# An antibody Fv against an alphaproteobacterial VOC family protein

The binder covers a surface made of two helices, a neighbouring strand and the loops around them, where alanines and aromatic residues mix with charged side chains. The target is a VOC family protein from Alphaproteobacteria, possibly one domain of it. All structures and binding outcomes here are computed, not measured.

Target: MTAGLGRLILYTHRLEATAAFYSRYFGYEVHRQDGDRIVELRPPASGAVLMLHPAAKGQRQGQSLVKLVFDVKDVEAFCAAAKADGLTFGPIHKAEGYLFANAKDPSGNSISVSSRAFAQGSEKAG

Starting Fv: VH: QVQLQESGPGLVAPSQSLSITCTVSGFSLTVYAVNWVRQPPGKGLEWLGMISDDDDTAYNSALKSRLSISKDNSKSQVFLKMNSLHTDDTARYYCARQIFRHFRYWGQGTTLTVSS VL: DIVLTQSPASLSASVGETVTITCRASGNLYKNLAWYQQKQGKSPQLLVYYASSLADGVPSRFSGSGSGTQYSLKINSLQPEDFGSYYCQHYHNRRWTFGGGTKLEIK

Modelled complex:
Amino acid sequence: MTAGLGRLILYTHRLEATAAFYSRYFGYEVHRQDGDRIVELRPPASGAVLMLHPAAKGQRQGQSLVKLVFDVKDVEAFCAAAKADGLTFGPIHKAEGYLFANAKDPSGNSISVSSRAFAQGSEKAG
Amino acid sequence: QVQLQESGPGLVAPSQSLSITCTVSGFSLTVYAVNWVRQPPGKGLEWLGMISDDDDTAYNSALKSRLSISKDNSKSQVFLKMNSLHTDDTARYYCARQIFRHFRYWGQGTTLTVSS
Amino acid sequence: DIVLTQSPASLSASVGETVTITCRASGNLYKNLAWYQQKQGKSPQLLVYYASSLADGVPSRFSGSGSGTQYSLKINSLQPEDFGSYYCQHYHNRRWTFGGGTKLEIK
Repeated sequence: MTAGLGRLILYTHRLEATAAFYSRYFGYEVHRQDGDRIVELRPPASGAVLMLHPAAKGQRQGQSLVKLVFDVKDVEAFCAAAKADGLTFGPIHKAEGYLFANAKDPSGNSISVSSRAFAQGSEKAG
Repeated sequence: QVQLQESGPGLVAPSQSLSITCTVSGFSLTVYAVNWVRQPPGKGLEWLGMISDDDDTAYNSALKSRLSISKDNSKSQVFLKMNSLHTDDTARYYCARQIFRHFRYWGQGTTLTVSS
Repeated sequence: DIVLTQSPASLSASVGETVTITCRASGNLYKNLAWYQQKQGKSPQLLVYYASSLADGVPSRFSGSGSGTQYSLKINSLQPEDFGSYYCQHYHNRRWTFGGGTKLEIK
């Protein structure tokens, strides 16, 4: 019997803005029951659920050492389209056989887009 | 320059099948999703379905049993197939390029008439 | 799922008037709402995305607003080229949904 990573909880002071961000740029479906303080972001195809939980009053937004990586086939095209749409990634980094670029979500969490999953001889991540 | 152009049979008899082709240029189908939308004469827009850069598909739930969307990345073509046609399927059919949550580029559309 | 109710269904106005078209949703859209213009015999064209962002080349007399379940498209000082049909659009649960449309006609 094994368990998969099913959910990641993101504590945030900016629940609505963060939900809109992942819905806009990564296609997440936003689900919320009446009266529920948690917003569930379900991936459009595969991947873990992101859960947005209200942060405690004194809980600082910003970083753990965790980064959310999104697999895209064409990092340059994704970043150009995102910039035109209001999301600016940092410089595109060239690695061996793939590209990646970094940004932050509205809650200050680190994210990246990466073509590593589609690199020659690489295992598929998405 | 981004372009999409639909082509189809124009006139088809009821109970037969439809195949419409969307030919694209100026962008890669391995990067952008394409959506199909139809518009019956004098009526509004109805979303039919989409195919992602990753070959994932989604369909209008009311039409799902009759629809199939596929593509050929090397030919820059997206295909809409619809089975069991009836006269209510008479419409102008559009393909559109999806950018995140909106459709910026549309084809000119092609008219399908379903008539005996 | 999400239902978009667009009003009015048709509207007559004169050049120079200001009009407002509304789109009401059955659930929160998180401002992920687009507006399209369709002139007679032409393909739809994107006017507004994310509720209030104007697409490139769209005149500033157009503006979008709204949040939650209520959204509006406002056209200030109507021009002859503004007559046609207008549609709101949203994505929810792997489906795109259009509003029923508003036909804007010259009075």

Numbering is sequential along each chain. Binder residues are marked heavy or light, and unmarked residues are the target's. Each step modifies the baseline, the best design so far.

## CDR-H3 and its neighbours

Step 1 combines heavy Y32→F, heavy H102→K and light Y91→S. Heavy Y32 grazes A77 and A81, heavy H102 hydrogen-bonds to D85, and light Y91 brushes G27 and E29. The predicted consequence is much better binding, and this becomes the baseline. Heavy F32 still grazes A77, light S91 makes no lasting contact, and heavy K102 forms a salt bridge with D85. Heavy R101 gains a salt bridge with E29 and a hydrogen bond to the Y28 backbone. Better charge pairing probably helps, though no swap is isolated.

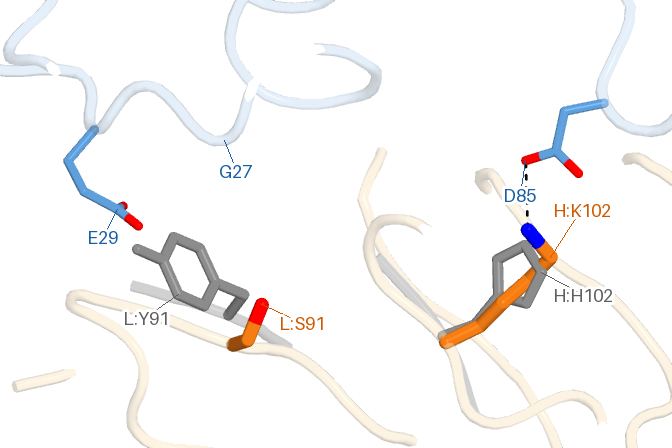
Heavy H102→K and light Y91→S near G27, E29 and D85, with old side chains gray, new ones orange and target residues blue. Only one of the repeated predictions is pictured each time, with dashes for its possible hydrogen bonds; the description keeps to bonds found in a majority of the models.

Step 2 makes heavy F100→L, light Y49→I and light N93→K. Heavy F100 nestles among Y25, F78, A81, A82 and D85, light Y49 rests on D85, and light N93 has a backbone hydrogen bond with E29. Adding these swaps is expected to make binding much weaker. Both light positions keep their partners, but leucine reaches only F78 and A81, the binder shifts, and heavy R101 loses S23. Leucine may underfill the pocket between the helices.

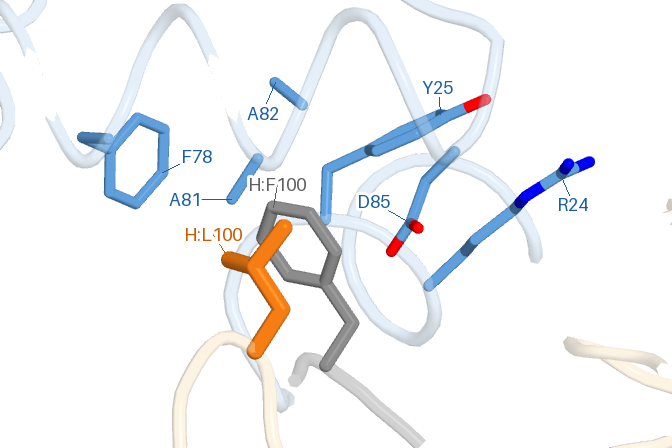
Heavy F100→L among R24, Y25, F78, A81, A82 and D85.

Step 3 joins heavy F100→L with heavy F32→W and heavy D56→L, whose old side chains skim A77 and A45 respectively. Should the binder carry these, its predicted affinity falls sharply. Tryptophan settles against A77 and A81, and heavy L56 still skims A45, but heavy L100 keeps only Y25 and D85. The missing phenyl ring is again a likely cause.

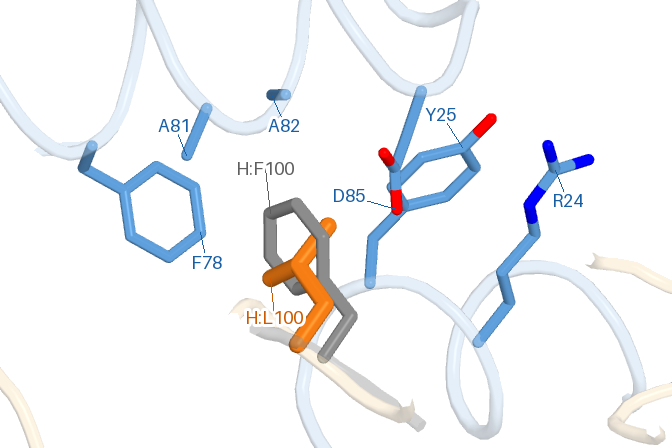
Heavy F100→L with Y25, F78, A81, A82 and D85.

## The light-chain face and nearby heavy loops

Step 4 tries heavy D56→I, heavy R101→K and light Y30→F. Heavy D56 skims A45, heavy R101 engages S23, Y28 and E29, and light Y30 covers E16, A19, A20 and V30. In the model, binding holds about level, so the baseline stays. Heavy I56 and light F30 keep the old contacts, while lysine only leans on R24. Light Y50 gains a hydrogen bond to D85, perhaps offsetting the arginine's lost bonds.

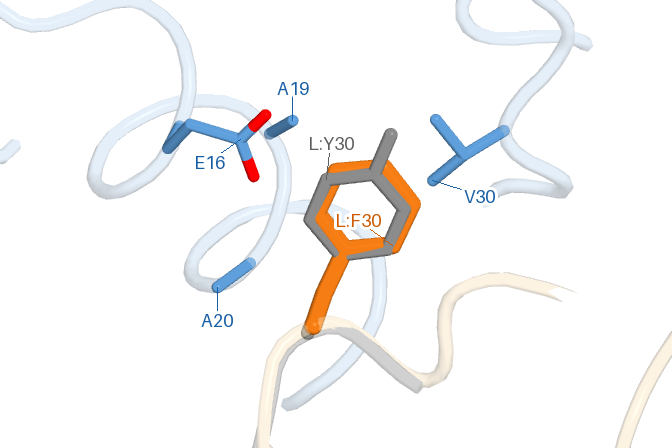
Light Y30→F beside E16, A19, A20 and V30.

Step 5 brings light K31→F, light N32→Q and light S53→K. Of the old residues, only light N32 has steady contacts, bonding to S23 and lying against R24. The swaps should make modelled binding tighter, and all are carried forward. Phenylalanine meets E16, glutamine keeps R24 and hydrogen-bonds to the A20 backbone, and lysine bonds to the D85 backbone. Recruiting idle positions plausibly explains the gain.

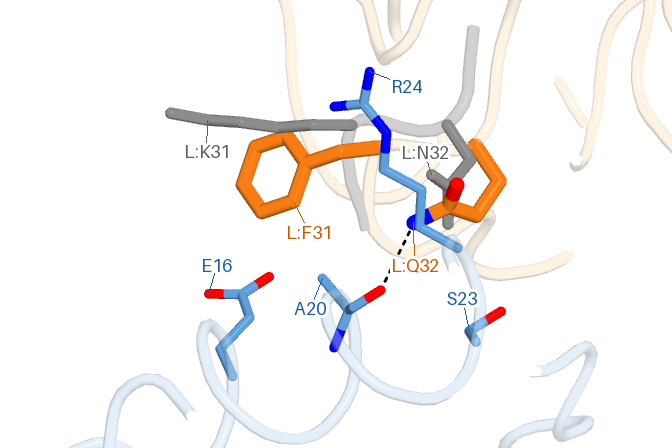
Light N32→Q and light K31→F near E16, A20, S23 and R24.

Step 6 pairs heavy R104→H with light R94→K. Heavy R104 forms a salt bridge with D85, and light R94 brushes E29 and P44. With these swaps, predicted affinity holds roughly steady, and the baseline is unchanged. Histidine loses D85 and lysine only brushes P44. That salt bridge may be dispensable because heavy K102 already offers D85 a positive charge.

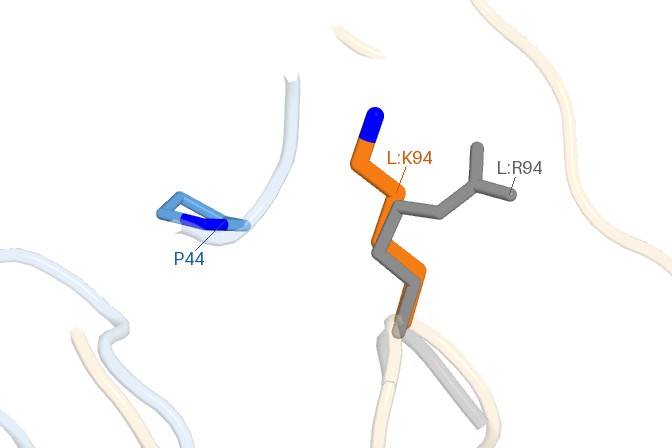
Light R94→K beside P44.

Step 7 introduces heavy D53→P and light Y50→P, replacing a faint contact with K73 and a firmer one with R24, respectively. The computed result is far worse binding. Heavy P53 is out of steady contact. Light P50 still meets R24, but neighbouring light Y49 loses A84 and D85. Proline restricts the backbone and may distort either loop.

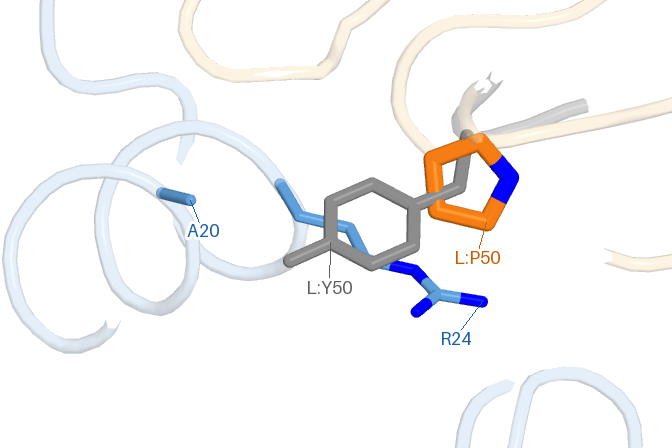
Light Y50→P near A20 and R24.

## Between and along the helices

Step 8 makes heavy F100→Y in the pocket lined by Y25 and F78, and light F31→N at the E16 contact. Adding both is predicted to weaken binding greatly. The model cannot place this binder reliably, so its contacts are unknown. The pocket may have no room or partner for a hydroxyl, though the light swap could also contribute.

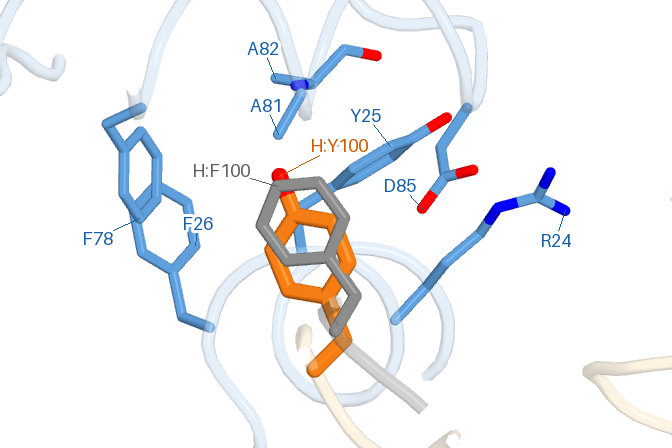
Heavy F100→Y with R24, Y25, F26, F78, A81, A82 and D85.

Step 9 combines heavy R101→K, light Y49→D and light Y50→L. Heavy R101 bonds to S23, G27, Y28 and E29, light Y49 touches R24, A84 and D85, and light Y50 lies against R24. Should the binder carry these, expected affinity drops steeply. Lysine keeps only S23, and leucine keeps R24. Aspartate pairs with R24 but sits close to the equally negative D85. Since step 4 tolerates the lysine, suspicion falls on this repulsion and the lost tyrosines.

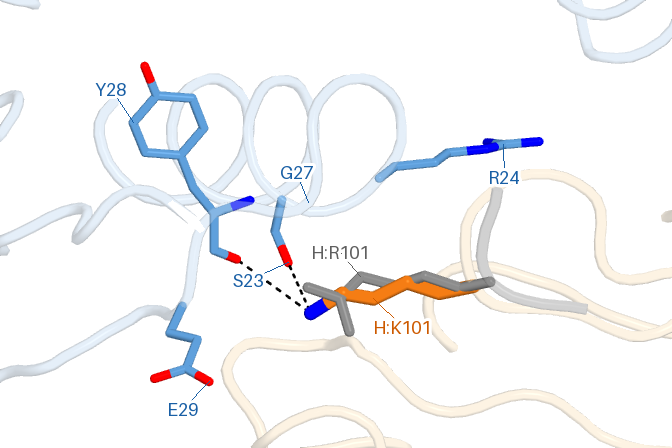
Heavy R101→K near S23, R24, G27, Y28 and E29.

Step 10 tries heavy I99→L and light H92→K. Heavy I99 rests on A81, and light H92 lies against E29 and hydrogen-bonds to it. Predicted binding worsens. Leucine keeps A81, but lysine scarcely reaches E29, and the salt bridge from heavy D54 to K73 disappears. Opposite charge alone seems insufficient without suitable geometry.

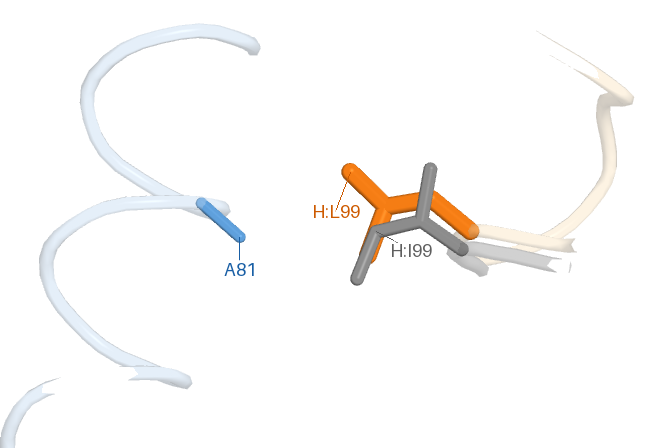
Heavy I99→L beside A81.

Step 11 makes heavy F100→V, light Q32→N and light N93→A. The old residues occupy the pocket, contact A20 and R24, and bond to E29, respectively. Together the swaps should make computed binding far weaker. No dependable placement emerges. Earlier baselines accommodate light N32, which points more toward valine being too short for the pocket.

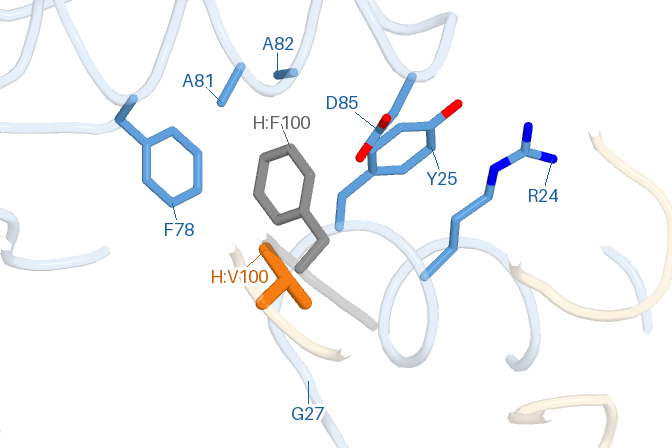
Heavy F100→V with Y25, F78, A81, A82 and D85.

Step 12 brings heavy V31→I, light F31→V and light S91→L, at positions that touch D74, touch E16 and graze E29, respectively. With these aboard, modelled affinity falls. Isoleucine keeps D74 and leucine still grazes E29, but valine leaves E16 and only brushes R24. Losing the ring's reach is one plausible cost.

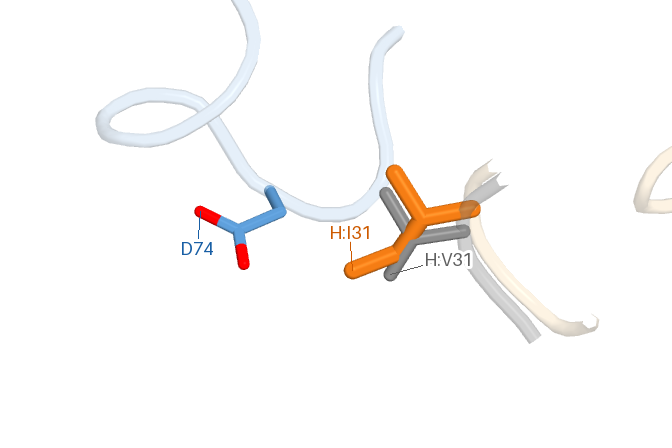
Heavy V31→I beside D74.

Step 13 pairs heavy F100→P, in the pocket, with light Y50→R, against R24. The predicted effect is a large loss of binding. The binder's position is too uncertain to read contacts from. Proline probably cannot fill the pocket, and arginine may repel R24.

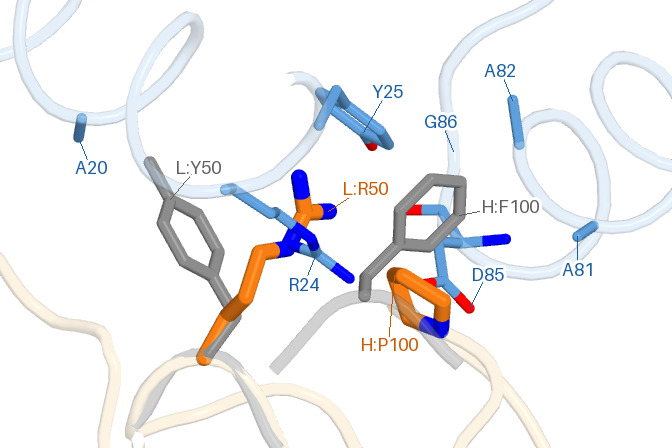
Heavy F100→P and light Y50→R, overlaid on the baseline's pose, near R24, Y25, A81, A82 and D85.

Step 14 rewrites CDR-H3 with heavy I99→V, heavy F100→M and heavy R101→H. The old residues contact A81, the pocket, and S23, G27, Y28 and E29, respectively. Adding these is expected to make binding much weaker. The model finds no trustworthy arrangement. Methionine is hydrophobic but lacks a flat ring, which may matter, though its neighbours change too.

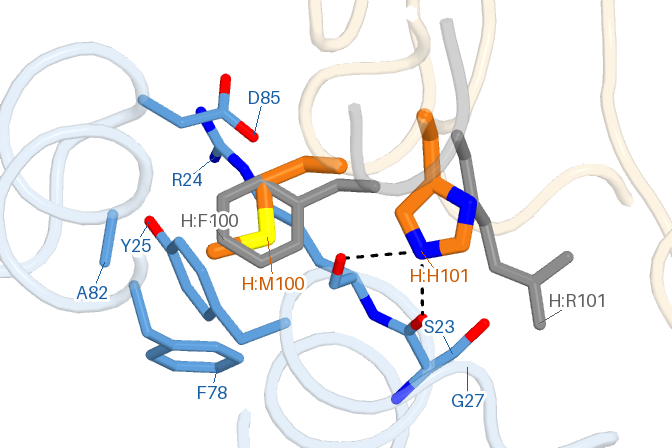
Heavy F100→M and heavy R101→H near S23, R24, Y25, F78, A82 and D85.

## The strand and the outer loops

Step 15 makes light Y30→R and light K53→V. In this baseline, light Y30 touches only V30, and light K53 bonds to the D85 backbone. Should the binder carry both, predicted affinity plunges. Its placement is unresolved. Arginine may be repelled by nearby R32, and valine's side chain cannot supply the hydrogen bond.

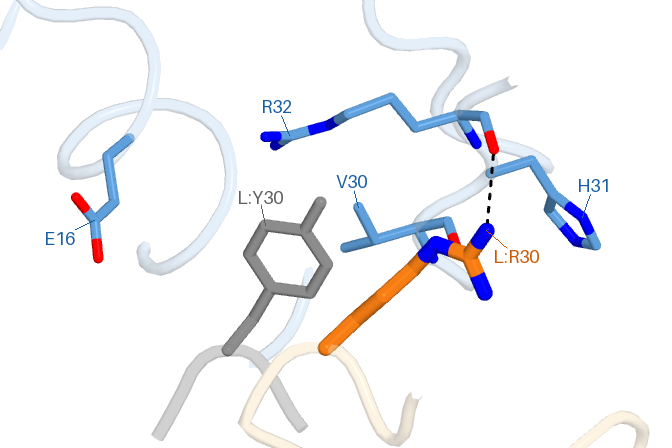
Light Y30→R near E16, V30, H31 and R32.

Step 16 makes light Y30→T, at the V30 contact, and light N93→W, at the backbone hydrogen bond with E29. Computed binding improves, and this becomes the baseline. Threonine fits against A19, A20 and V30 and hydrogen-bonds to R32, which light N28 now also touches. Tryptophan preserves the backbone bond and spreads over E29 and R42. A closer fit along the strand is the likely benefit, and either swap could supply it.

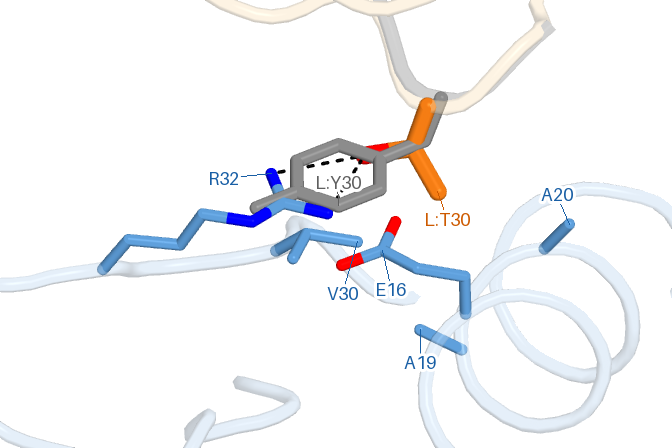
Light Y30→T with E16, A19, A20, V30 and R32.

Step 17 combines heavy D53→N, heavy D54→N and heavy F100→T. Heavy D53 grazes K73, heavy D54 forms a salt bridge with it, and heavy F100 fills the pocket. The swaps are predicted to make binding far weaker. The binder sits differently: heavy N53 grazes V72, heavy N54 meets D71, V72, K73 and F118, and threonine lies against G27. Losing both the ring and the salt bridge may unseat it.

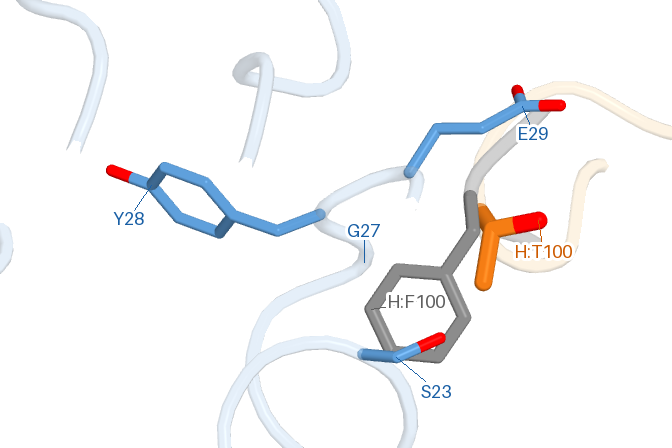
Heavy F100→T near S23, G27, Y28 and E29, with the old binder overlaid on the new pose.

## What the target wants

The best design carries the swaps from steps 1, 5 and 16. It is predicted to bind far better than the start, with a confidently modelled interface.

Best design: VH: QVQLQESGPGLVAPSQSLSITCTVSGFSLTVFAVNWVRQPPGKGLEWLGMISDDDDTAYNSALKSRLSISKDNSKSQVFLKMNSLHTDDTARYYCARQIFRKFRYWGQGTTLTVSS VL: DIVLTQSPASLSASVGETVTITCRASGNLTFQLAWYQQKQGKSPQLLVYYASKLADGVPSRFSGSGSGTQYSLKINSLQPEDFGSYYCQHSHWRRWTFGGGTKLEIK

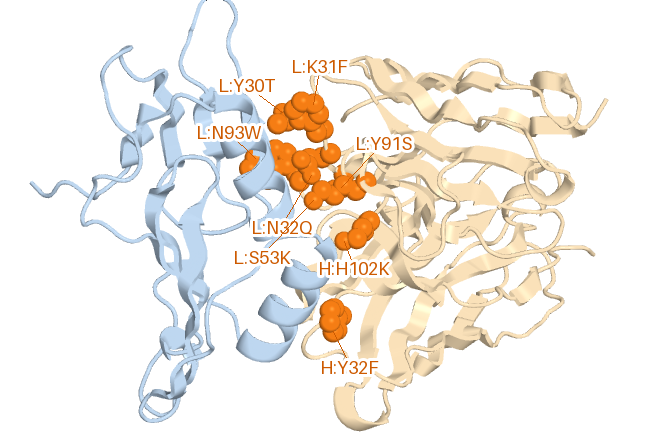
The whole complex, with the target pale blue, the binder pale orange and side chains that differ from the start as orange spheres.

The predictions favor phenylalanine at heavy 100, in the pocket of Y25, F78, A81, A82 and D85. Every variant replacing it fares far worse, although each carries other swaps too.

Around that anchor, they favor positive charges and hydrogen-bond donors facing the target's acids: heavy K102 and light K53 at D85, and heavy R101 and light H92 at E29. Heavy R101 also holds S23, though lysine is tolerated there in one combination. The favored design keeps light Y49 and light Y50 over the R24 and D85 patch, and heavy D54 opposite K73. Along the first helix and the strand, it has a small polar residue at light 30, aromatics at light 31 and 93, and glutamine at light 32.

The predictions argue against disturbing the pocket's ring, putting prolines in these contact loops, or placing like charges near D85, R24 or R32, with the caution that all of this is inferred from combined swaps.